The target is a bacterial XRE family transcriptional regulator: MNIRRFDIAEYLDSEEMIAAYLSSVLEDGSAEEFIAALGDVARARGISELAEKTGLGRESLYKTLSGNSKPRFDTVLKIARGLGLELSLTAHV

The starting design is an 89-residue minibinder: GERIIFRFIVFSLKGKVLREVEVDIPAEDRQRYLFQFQRFLFRVEQADEEVKEALEEAGFSEEEVDEILEEAEEIILEKELEKFLEALQ

Co-folded model of the target and the binder:
Amino acid sequence: MNIRRFDIAEYLDSEEMIAAYLSSVLEDGSAEEFIAALGDVARARGISELAEKTGLGRESLYKTLSGNSKPRFDTVLKIARGLGLELSLTAHV
Amino acid sequence: GERIIFRFIVFSLKGKVLREVEVDIPAEDRQRYLFQFQRFLFRVEQADEEVKEALEEAGFSEEEVDEILEEAEEIILEKELEKFLEALQ
């Protein structure tokens, strides 16, 4: 019997899947949940490349993206852009 | 339509099997299931951490915290699992 620990990062293998995942969290998730979801994407794409693009250390990235760190919003935006993402808002009428 | 079966096992901190869960869903719901399952795991972890922090602030000993968390983990798991299964419907 083979039992594996589940990790969503193993399934985030396309831009489409990444966008769908983050969008699902943003729809009704908390800020902490979204930050942790960015961490899932960072693990899927590569923490080392993200560290290079953002100028943040690897340990700093792991701590920031735990979902329990309460990072500044400018830090969150920097990380999202380093992952190749763009955040946008849609107003409801 | 085509259906898929997911089976997972929930363990206590001491390795006791608490639940075996089987979910039978339409194949087109695979992505939604995966996303909701990851969110379920995060909520359990976050709730456990919140309980731990609250007990530590209240001045409970490390041994007392461990004992209470073990029981609280089972309650948290059952509550979050119910939400997860309900969200799939």
């Amino acid at each position: 019997m083979n039992i594996r620990r589940f990790d969503i990062a193993e399934y985030l293998d396309s831009e489409e899947m990444i966008a769908a995942y983050l969008s699902s969290v943003l729809e009704d998730g908390s800020a902490e949940e979204f930050i942790a979801a960015l961490g899932d994407v960072a693990r899927a794409r590569g923490i080392s490349e993200l560290a290079e693009k953002t100028g943040l250390g690897r340990e700093s990235l792991y701590k920031t993206l735990s979902g329990n760190s309460k990072p500044r919003f400018d830090t969150v935006l920097k990380i999202a852009r380093g992952l190749g993402l763009e955040l946008s808002l849609t107003a409801h009428v | 339509g085509e259906r898929i079966i997911f089976r997972f096992i929930v363990f206590s901190l001491k390795g006791k099997v608490l639940r075996e869960v089987e979910v039978d869903i339409p194949a087109e719901d695979r992505q939604r299931y995966l996303f909701q399952f990851q969110r379920f795991l995060f909520r359990v972890e976050q709730a456990d951490e919140e309980v731990k922090e609250a007990l530590e602030e209240a001045g409970f000993s490390e041994e007392e915290v461990d004992e209470i968390l073990e029981e609280a983990e089972e309650i948290i798991l059952e509550k979050e699992l119910e939400k997860f299964l309900e969200a799939l419907q």

The site on the target runs from an N-terminal loop carrying Ile3 and Phe6, across a largely nonpolar helical surface around Met17 and Tyr21, to an acidic patch that includes Asp28 and Glu33. Its Asn68 lies in a separate loop. All structures and binding effects described here are computed, and none is measured. Each step is compared with the parent sequence, meaning the best design so far, and mutations always refer to the binder.

The first step, E49N, leaves predicted binding about the same. Glu49, in the binder's first helix, only grazes the target's Asn68, and the shorter, neutral asparagine does likewise. The charge seems to matter little, and the parent sequence stays.

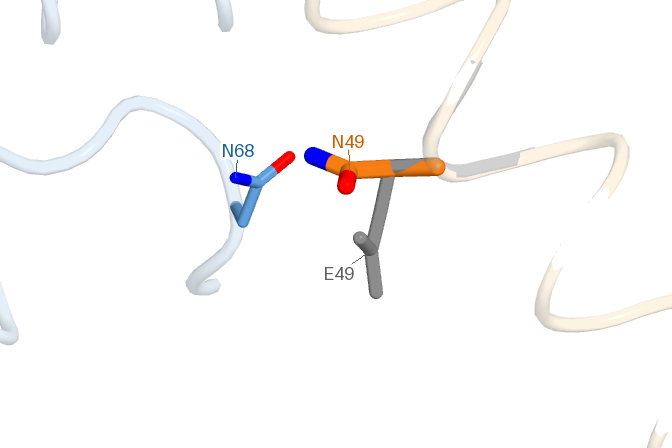
E49N beside the target's Asn68, with the old side chain in gray, the new one in orange and target residues in blue. Here and below, any dashes link polar atoms that lie close in one sampled model; the text goes by what most predictions agree on, which may be fewer bonds.

R39Y gives a far poorer predicted binder. Arg39, in the same helix, forms salt bridges with the target's Asp28 and Glu33. Tyrosine has no positive charge to offer these carboxylates, which may be why the variant cannot be placed reliably on the target.

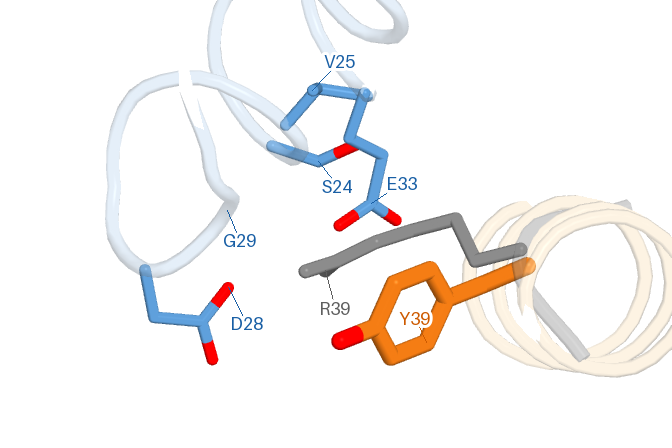
R39Y laid onto the parent's pose, near target residues Ser24, Asp28 and Glu33.

R39F is also strongly disfavored by the calculation. Phenylalanine brings a wholly nonpolar ring to the acidic patch, and the binding mode is again uncertain. With or without a hydroxyl, a ring appears unable to replace the salt bridges.

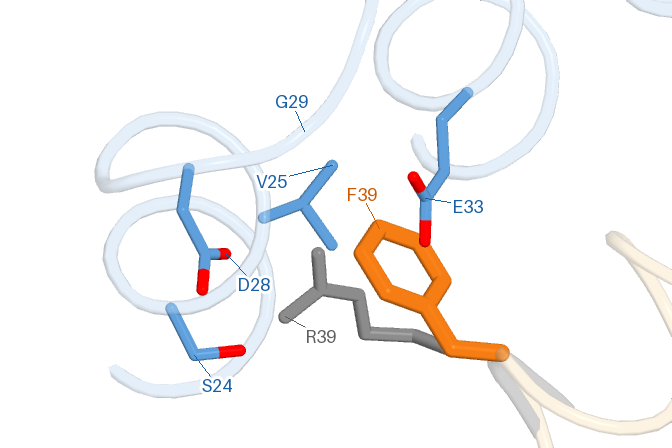
R39F laid onto the parent's pose, near target residues Val25, Asp28 and Glu33.

Together, D29G and Q31L bring a predicted loss. Binder position 29, in a loop, has no lasting target contact in either form, and helical Leu31 rests against the target's Met17 as glutamine did. The binder's Gln38 gains contact with target Tyr21 but loses its hydrogen bond to the backbone of target Ile8. That bond may be the cost, though neither mutation can be singled out.

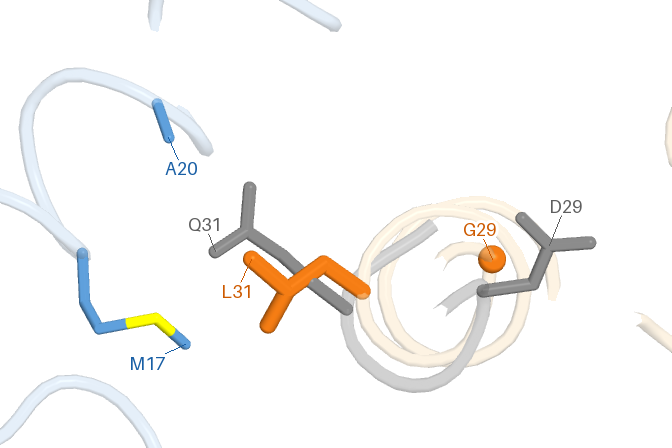
Q31L and D29G, shown with the target's Met17 and Ala20.

F8D produces a large predicted gain and becomes part of the parent sequence. Phe8, on the binder's first strand, has no consistent target contact, while Asp8 brushes the target's Phe6. Elsewhere, binder Phe11 now meets target Arg5, and binder Gln38 meets target Tyr21. Aspartate's own contact hardly explains so large a change; perhaps a small polar residue lets the strand settle better against the target's loop.

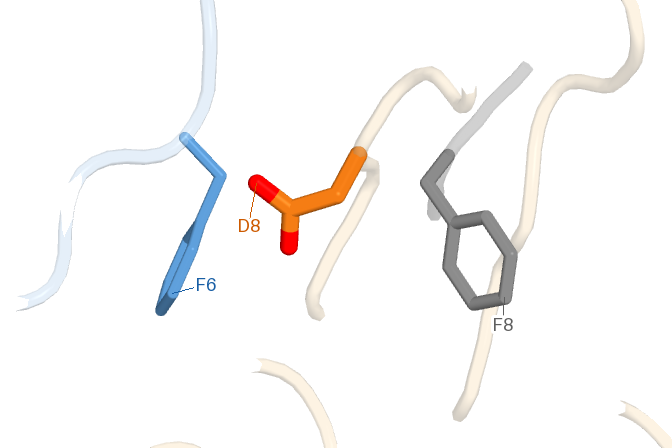
F8D next to the target's Phe6.

The pair F42K and E49Q is inferior by the score. The binder's helical Phe42 lies against target Glu32, Glu33 and Ala36, whereas neither Lys42 nor Gln49 keeps a stable contact. Binder Gln38 gains a hydrogen bond to target Asp40 but leaves Phe6, and binder Arg39 loses packing against target Glu33. Lysine might look suited to acidic neighbors, but glutamates also have nonpolar stems, which a ring probably covers better.

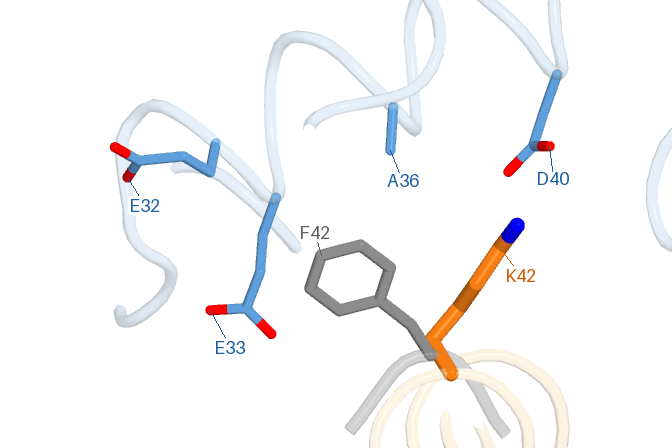
F42K among target residues Glu32, Glu33, Ala36 and Asp40.

With Q38F and E49H, the design is expected to be a much weaker binder. The parent's Gln38 nestles among target Phe6, Ile8 and Tyr21, while its Glu49 is peripheral. The variant has no dependable placement. A rigid ring may crowd the glutamine's space, although this step does not separate the mutations.

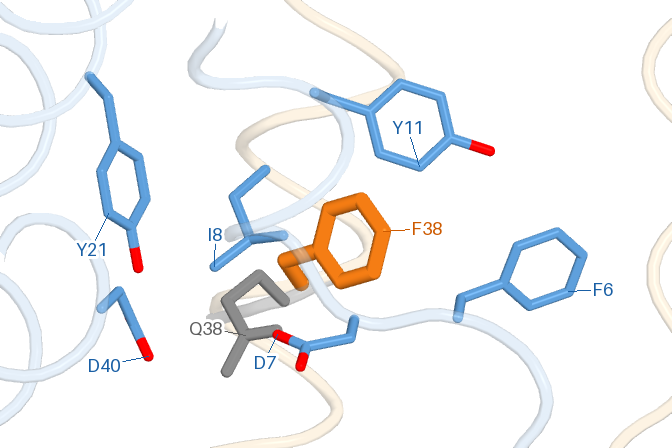
Q38F with target residues Phe6, Ile8, Tyr21 and Asp40.

R39Y, now made alongside Asp8, is again a large predicted loss. In this parent, Arg39 supplements its salt bridges by lying along target Val25 and Glu33 and hydrogen bonding to the backbone of target Ser24. Tyrosine yields no convincing complex, so the improved strand apparently cannot make up for the arginine.

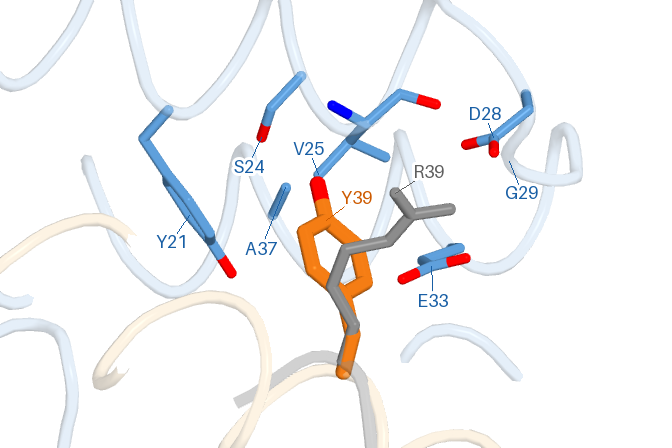
R39Y overlaid on the parent's pose, with target residues Ser24, Val25, Asp28 and Glu33.

The calculation heavily disfavors F35L combined with R39L. The binder's Phe35 normally covers target Met17, Ala20 and Tyr21, one helical turn from Arg39. Leucine offers less surface at the first position and no charge at the second, and either could contribute to the unresolved binding mode.

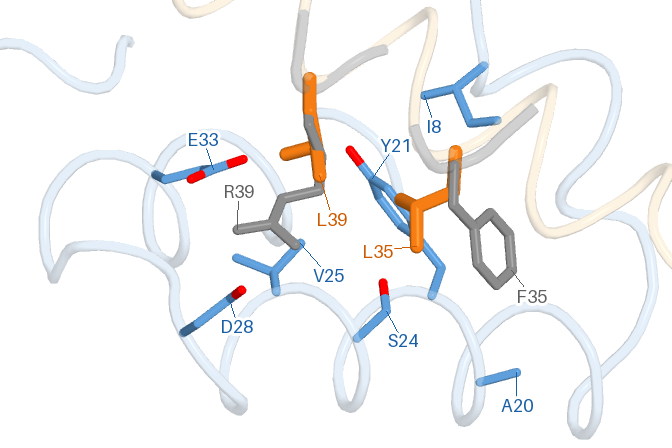
F35L and R39L overlaid on the parent's pose, with target residues Ala20, Tyr21, Asp28 and Glu33.

I9P with D48L makes a better predicted binder, and both are carried forward. Pro9, on the binder's strand, contacts target Ile3 as isoleucine did, and binder Phe11 gains contact with target Arg4. Helical position 48 stays out of regular contact before and after. Proline may hold the backbone in a useful shape, or leucine may help by favoring a helix and removing negative charge from a binder that faces an acidic site.

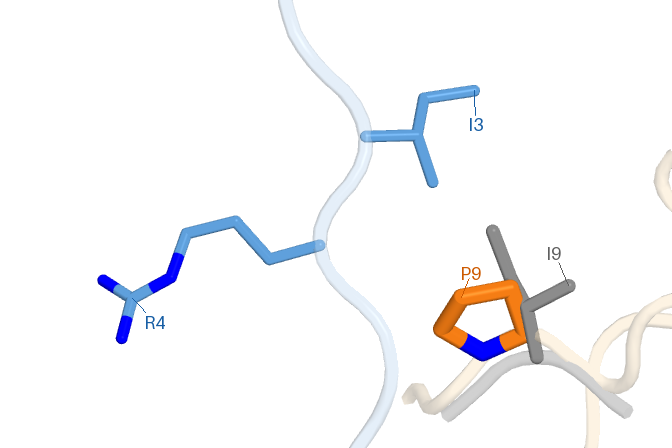
I9P beside the target's Ile3 and Arg4.

P9V alone is disfavored by the calculation. Valine still meets the target's Ile3, so the contacts do not explain the loss. Because the binder keeps Leu48, this step suggests that proline itself contributes, perhaps through its restricted backbone.

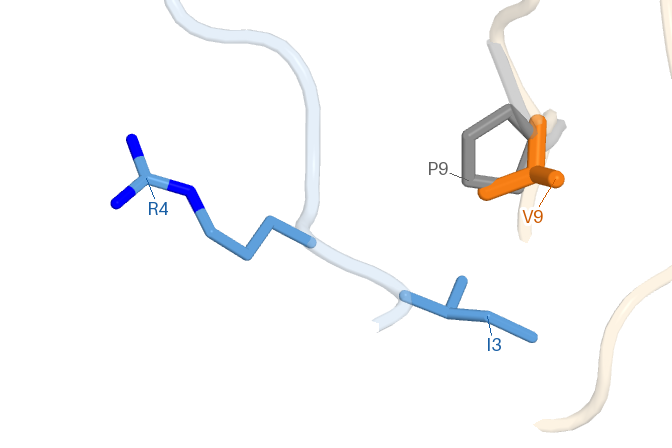
P9V beside the target's Ile3 and Arg4.

F11V and R30D together are expected to give a weaker binder. On the binder's strand, Phe11 spans target Ile3, Arg4 and Arg5, while valine reaches only Arg5. In the helix, Asp30 gives up arginine's faint contact with target Tyr11. Reduced coverage of the loop is a plausible cause, though the charge reversal may also matter.

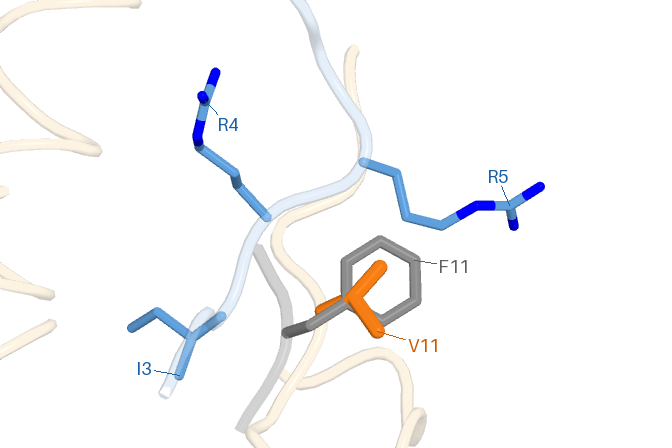
F11V with target residues Ile3, Arg4 and Arg5.

Combining R39L with L41W is far inferior by the score, and the complex becomes uncertain. Leucine cannot form Arg39's salt bridges, and tryptophan adds bulk where the binder's Leu41 fits against target Phe6. Losing arginine could be enough, judging from earlier steps, so little can be concluded about tryptophan.

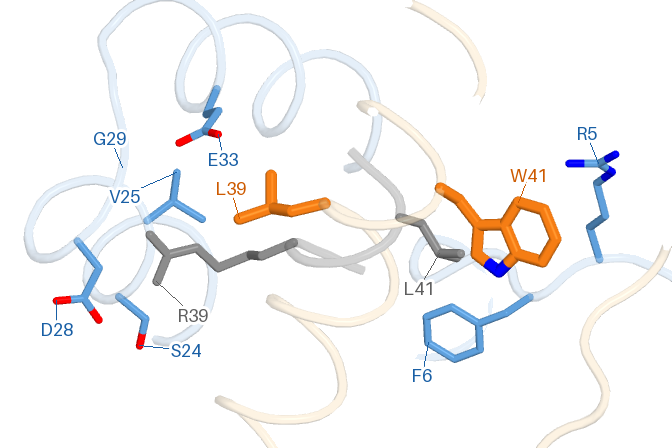
R39L and L41W with target residues Phe6, Asp28 and Glu33.

D8E plus F37D gives a much poorer predicted binder. Both positions face the target's Phe6, with Asp8 skimming it and helical Phe37 pressing against it. The variant has no trustworthy placement. Putting a carboxylate where a ring met another ring is probably costly, while the effect of the longer Glu8 cannot be separated out.

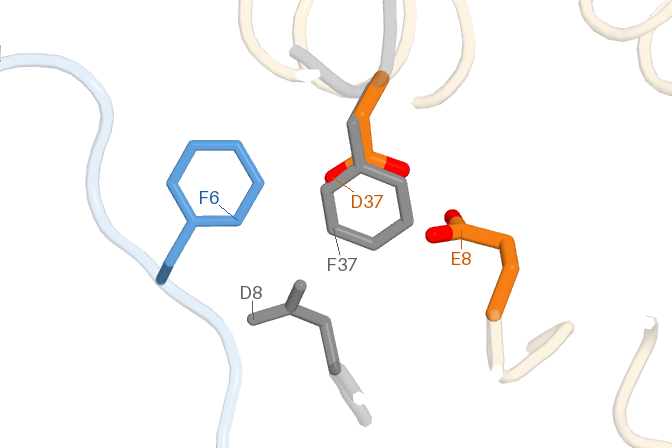
D8E and F37D around the target's Phe6.

D8N with E49L is favored by the calculation, and both enter the parent sequence. Asn8 makes fuller contact with target Phe6 than aspartate did, and Val17, in a binder loop, now reaches target Ile3. Leu49 still only grazes target Asn68. A neutral amide may sit more comfortably beside an aromatic ring than a carboxylate does, but the credit belongs to the pair.

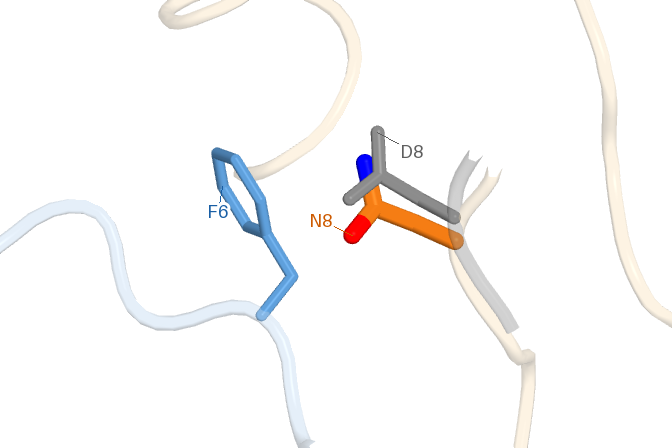
D8N next to the target's Phe6.

L34K and F35Y bring a large predicted loss. The binder's Leu34 lies against target Phe6 and Tyr11, and its Phe35 against target Met17, Ala20, Tyr21 and Ser24. The new side chains would have to bury a charge and a hydroxyl on this mostly nonpolar surface, which may explain why no clear binding mode emerges.

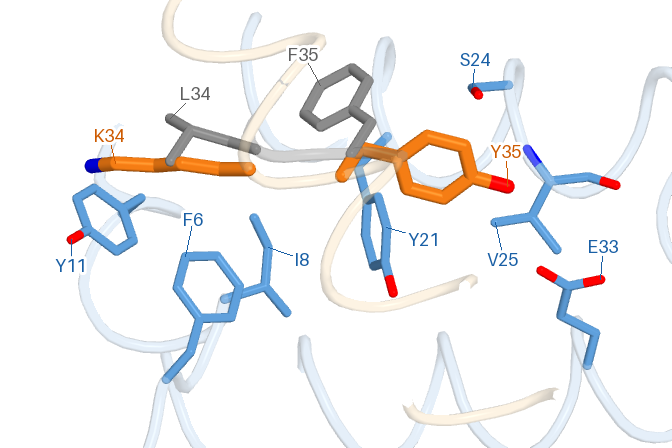
L34K and F35Y laid onto the parent's pose, with target residues Phe6, Tyr11, Tyr21 and Ser24.

N8I is expected to make a far weaker binder. Isoleucine loses asparagine's contact with target Phe6, and the binder's Pro9 and Val17 both part from target Ile3. A salt bridge from binder Arg43 to target Glu33 and closer contact between binder Leu49 and target Asn68 do not compensate. As with the original phenylalanine, a bulky hydrophobic residue here seems to seat the strand poorly.

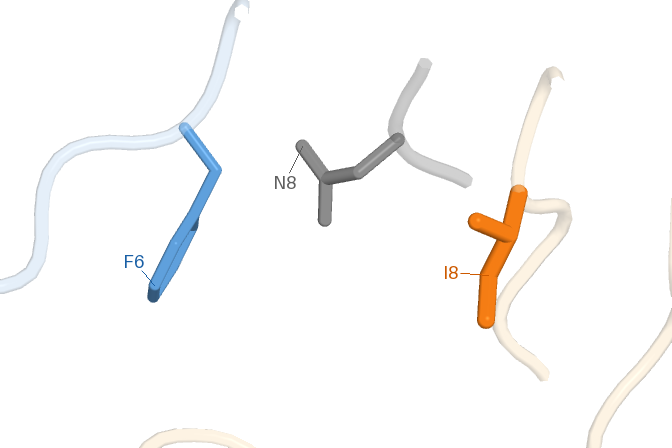
N8I next to the target's Phe6.

V44F with Q46K is about level by the score, so the parent sequence is retained. Binder position 44 has no persistent target contact with either side chain. Lys46 keeps glutamine's hydrogen bond to target Asn68, adds one to the backbone of Gly67 and forms a salt bridge with Glu32. Binder Glu45 also pairs with target Arg5. These polar contacts may only repay the cost of displacing water.

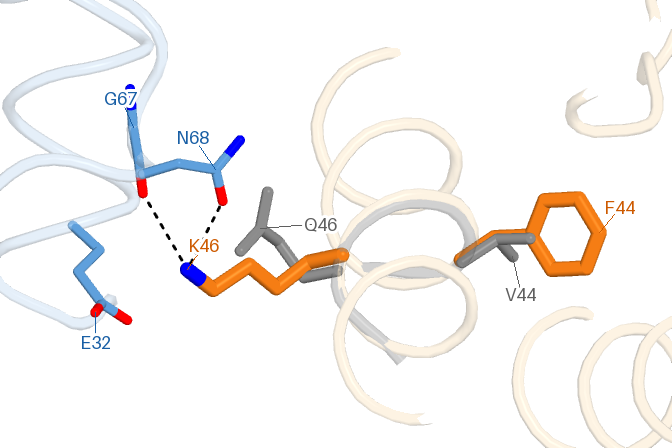
Q46K and V44F with target residues Glu32, Gly67 and Asn68.

F35W is strongly disfavored by the calculation. Tryptophan touches the same target residues as phenylalanine, but the binder's Arg39 loses its hydrogen bond to the backbone of target Ser24. The larger ring may wedge the helix out of position, so keeping the same neighbors need not mean keeping the same fit.

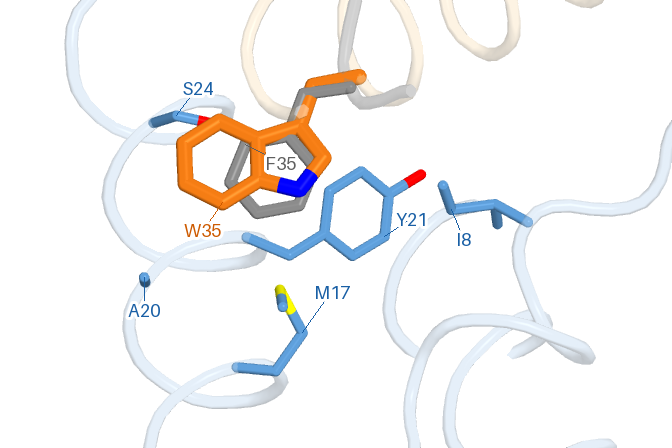
F35W among target residues Met17, Ala20, Tyr21 and Ser24.

The best design in the series carries F8N, I9P, D48L and E49L, and is a far better predicted binder than the start, with a confidently modelled interface: GERIIFRNPVFSLKGKVLREVEVDIPAEDRQRYLFQFQRFLFRVEQALLEVKEALEEAGFSEEEVDEILEEAEEIILEKELEKFLEALQ

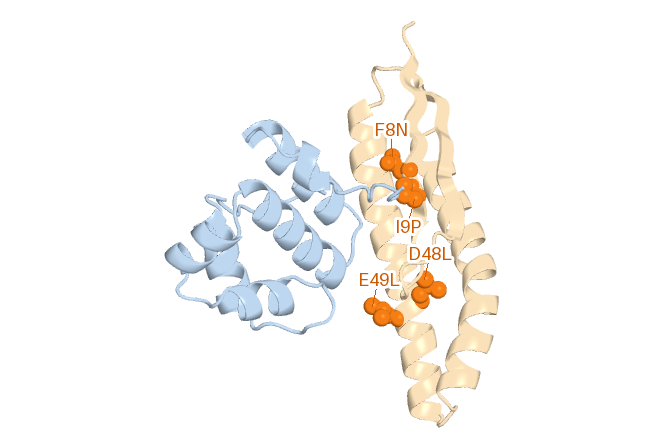
The whole final complex, with the target in pale blue, the binder in pale orange and side chains that differ from the start as orange spheres.

Against this target, the predictions favor a helix that matches both the nonpolar surface and the acidic patch. Binder Leu34, Phe37 and Leu41 gather around target Phe6, binder Phe35 covers the surface around target Tyr21, and binder Phe42 lies over target Glu32, Glu33 and Ala36. Among them, Gln38 supplies a hydrogen bond to the target's backbone, and Arg39 a long, positive side chain for target Asp28 and Glu33. Along the target's N-terminal loop, the preferred binder strand has a small polar residue at 8, proline at 9 and, less certainly, a ring at 11. Leucines at binder positions 48 and 49 accompany predicted gains but make little or no contact.

The clearest things to avoid in the binder are a ring in place of Arg39, tryptophan at 35 and bulky hydrophobic residues at 8. Paired mutations also argue, more tentatively, against charges at 34, 37 and 42 and a ring at 38.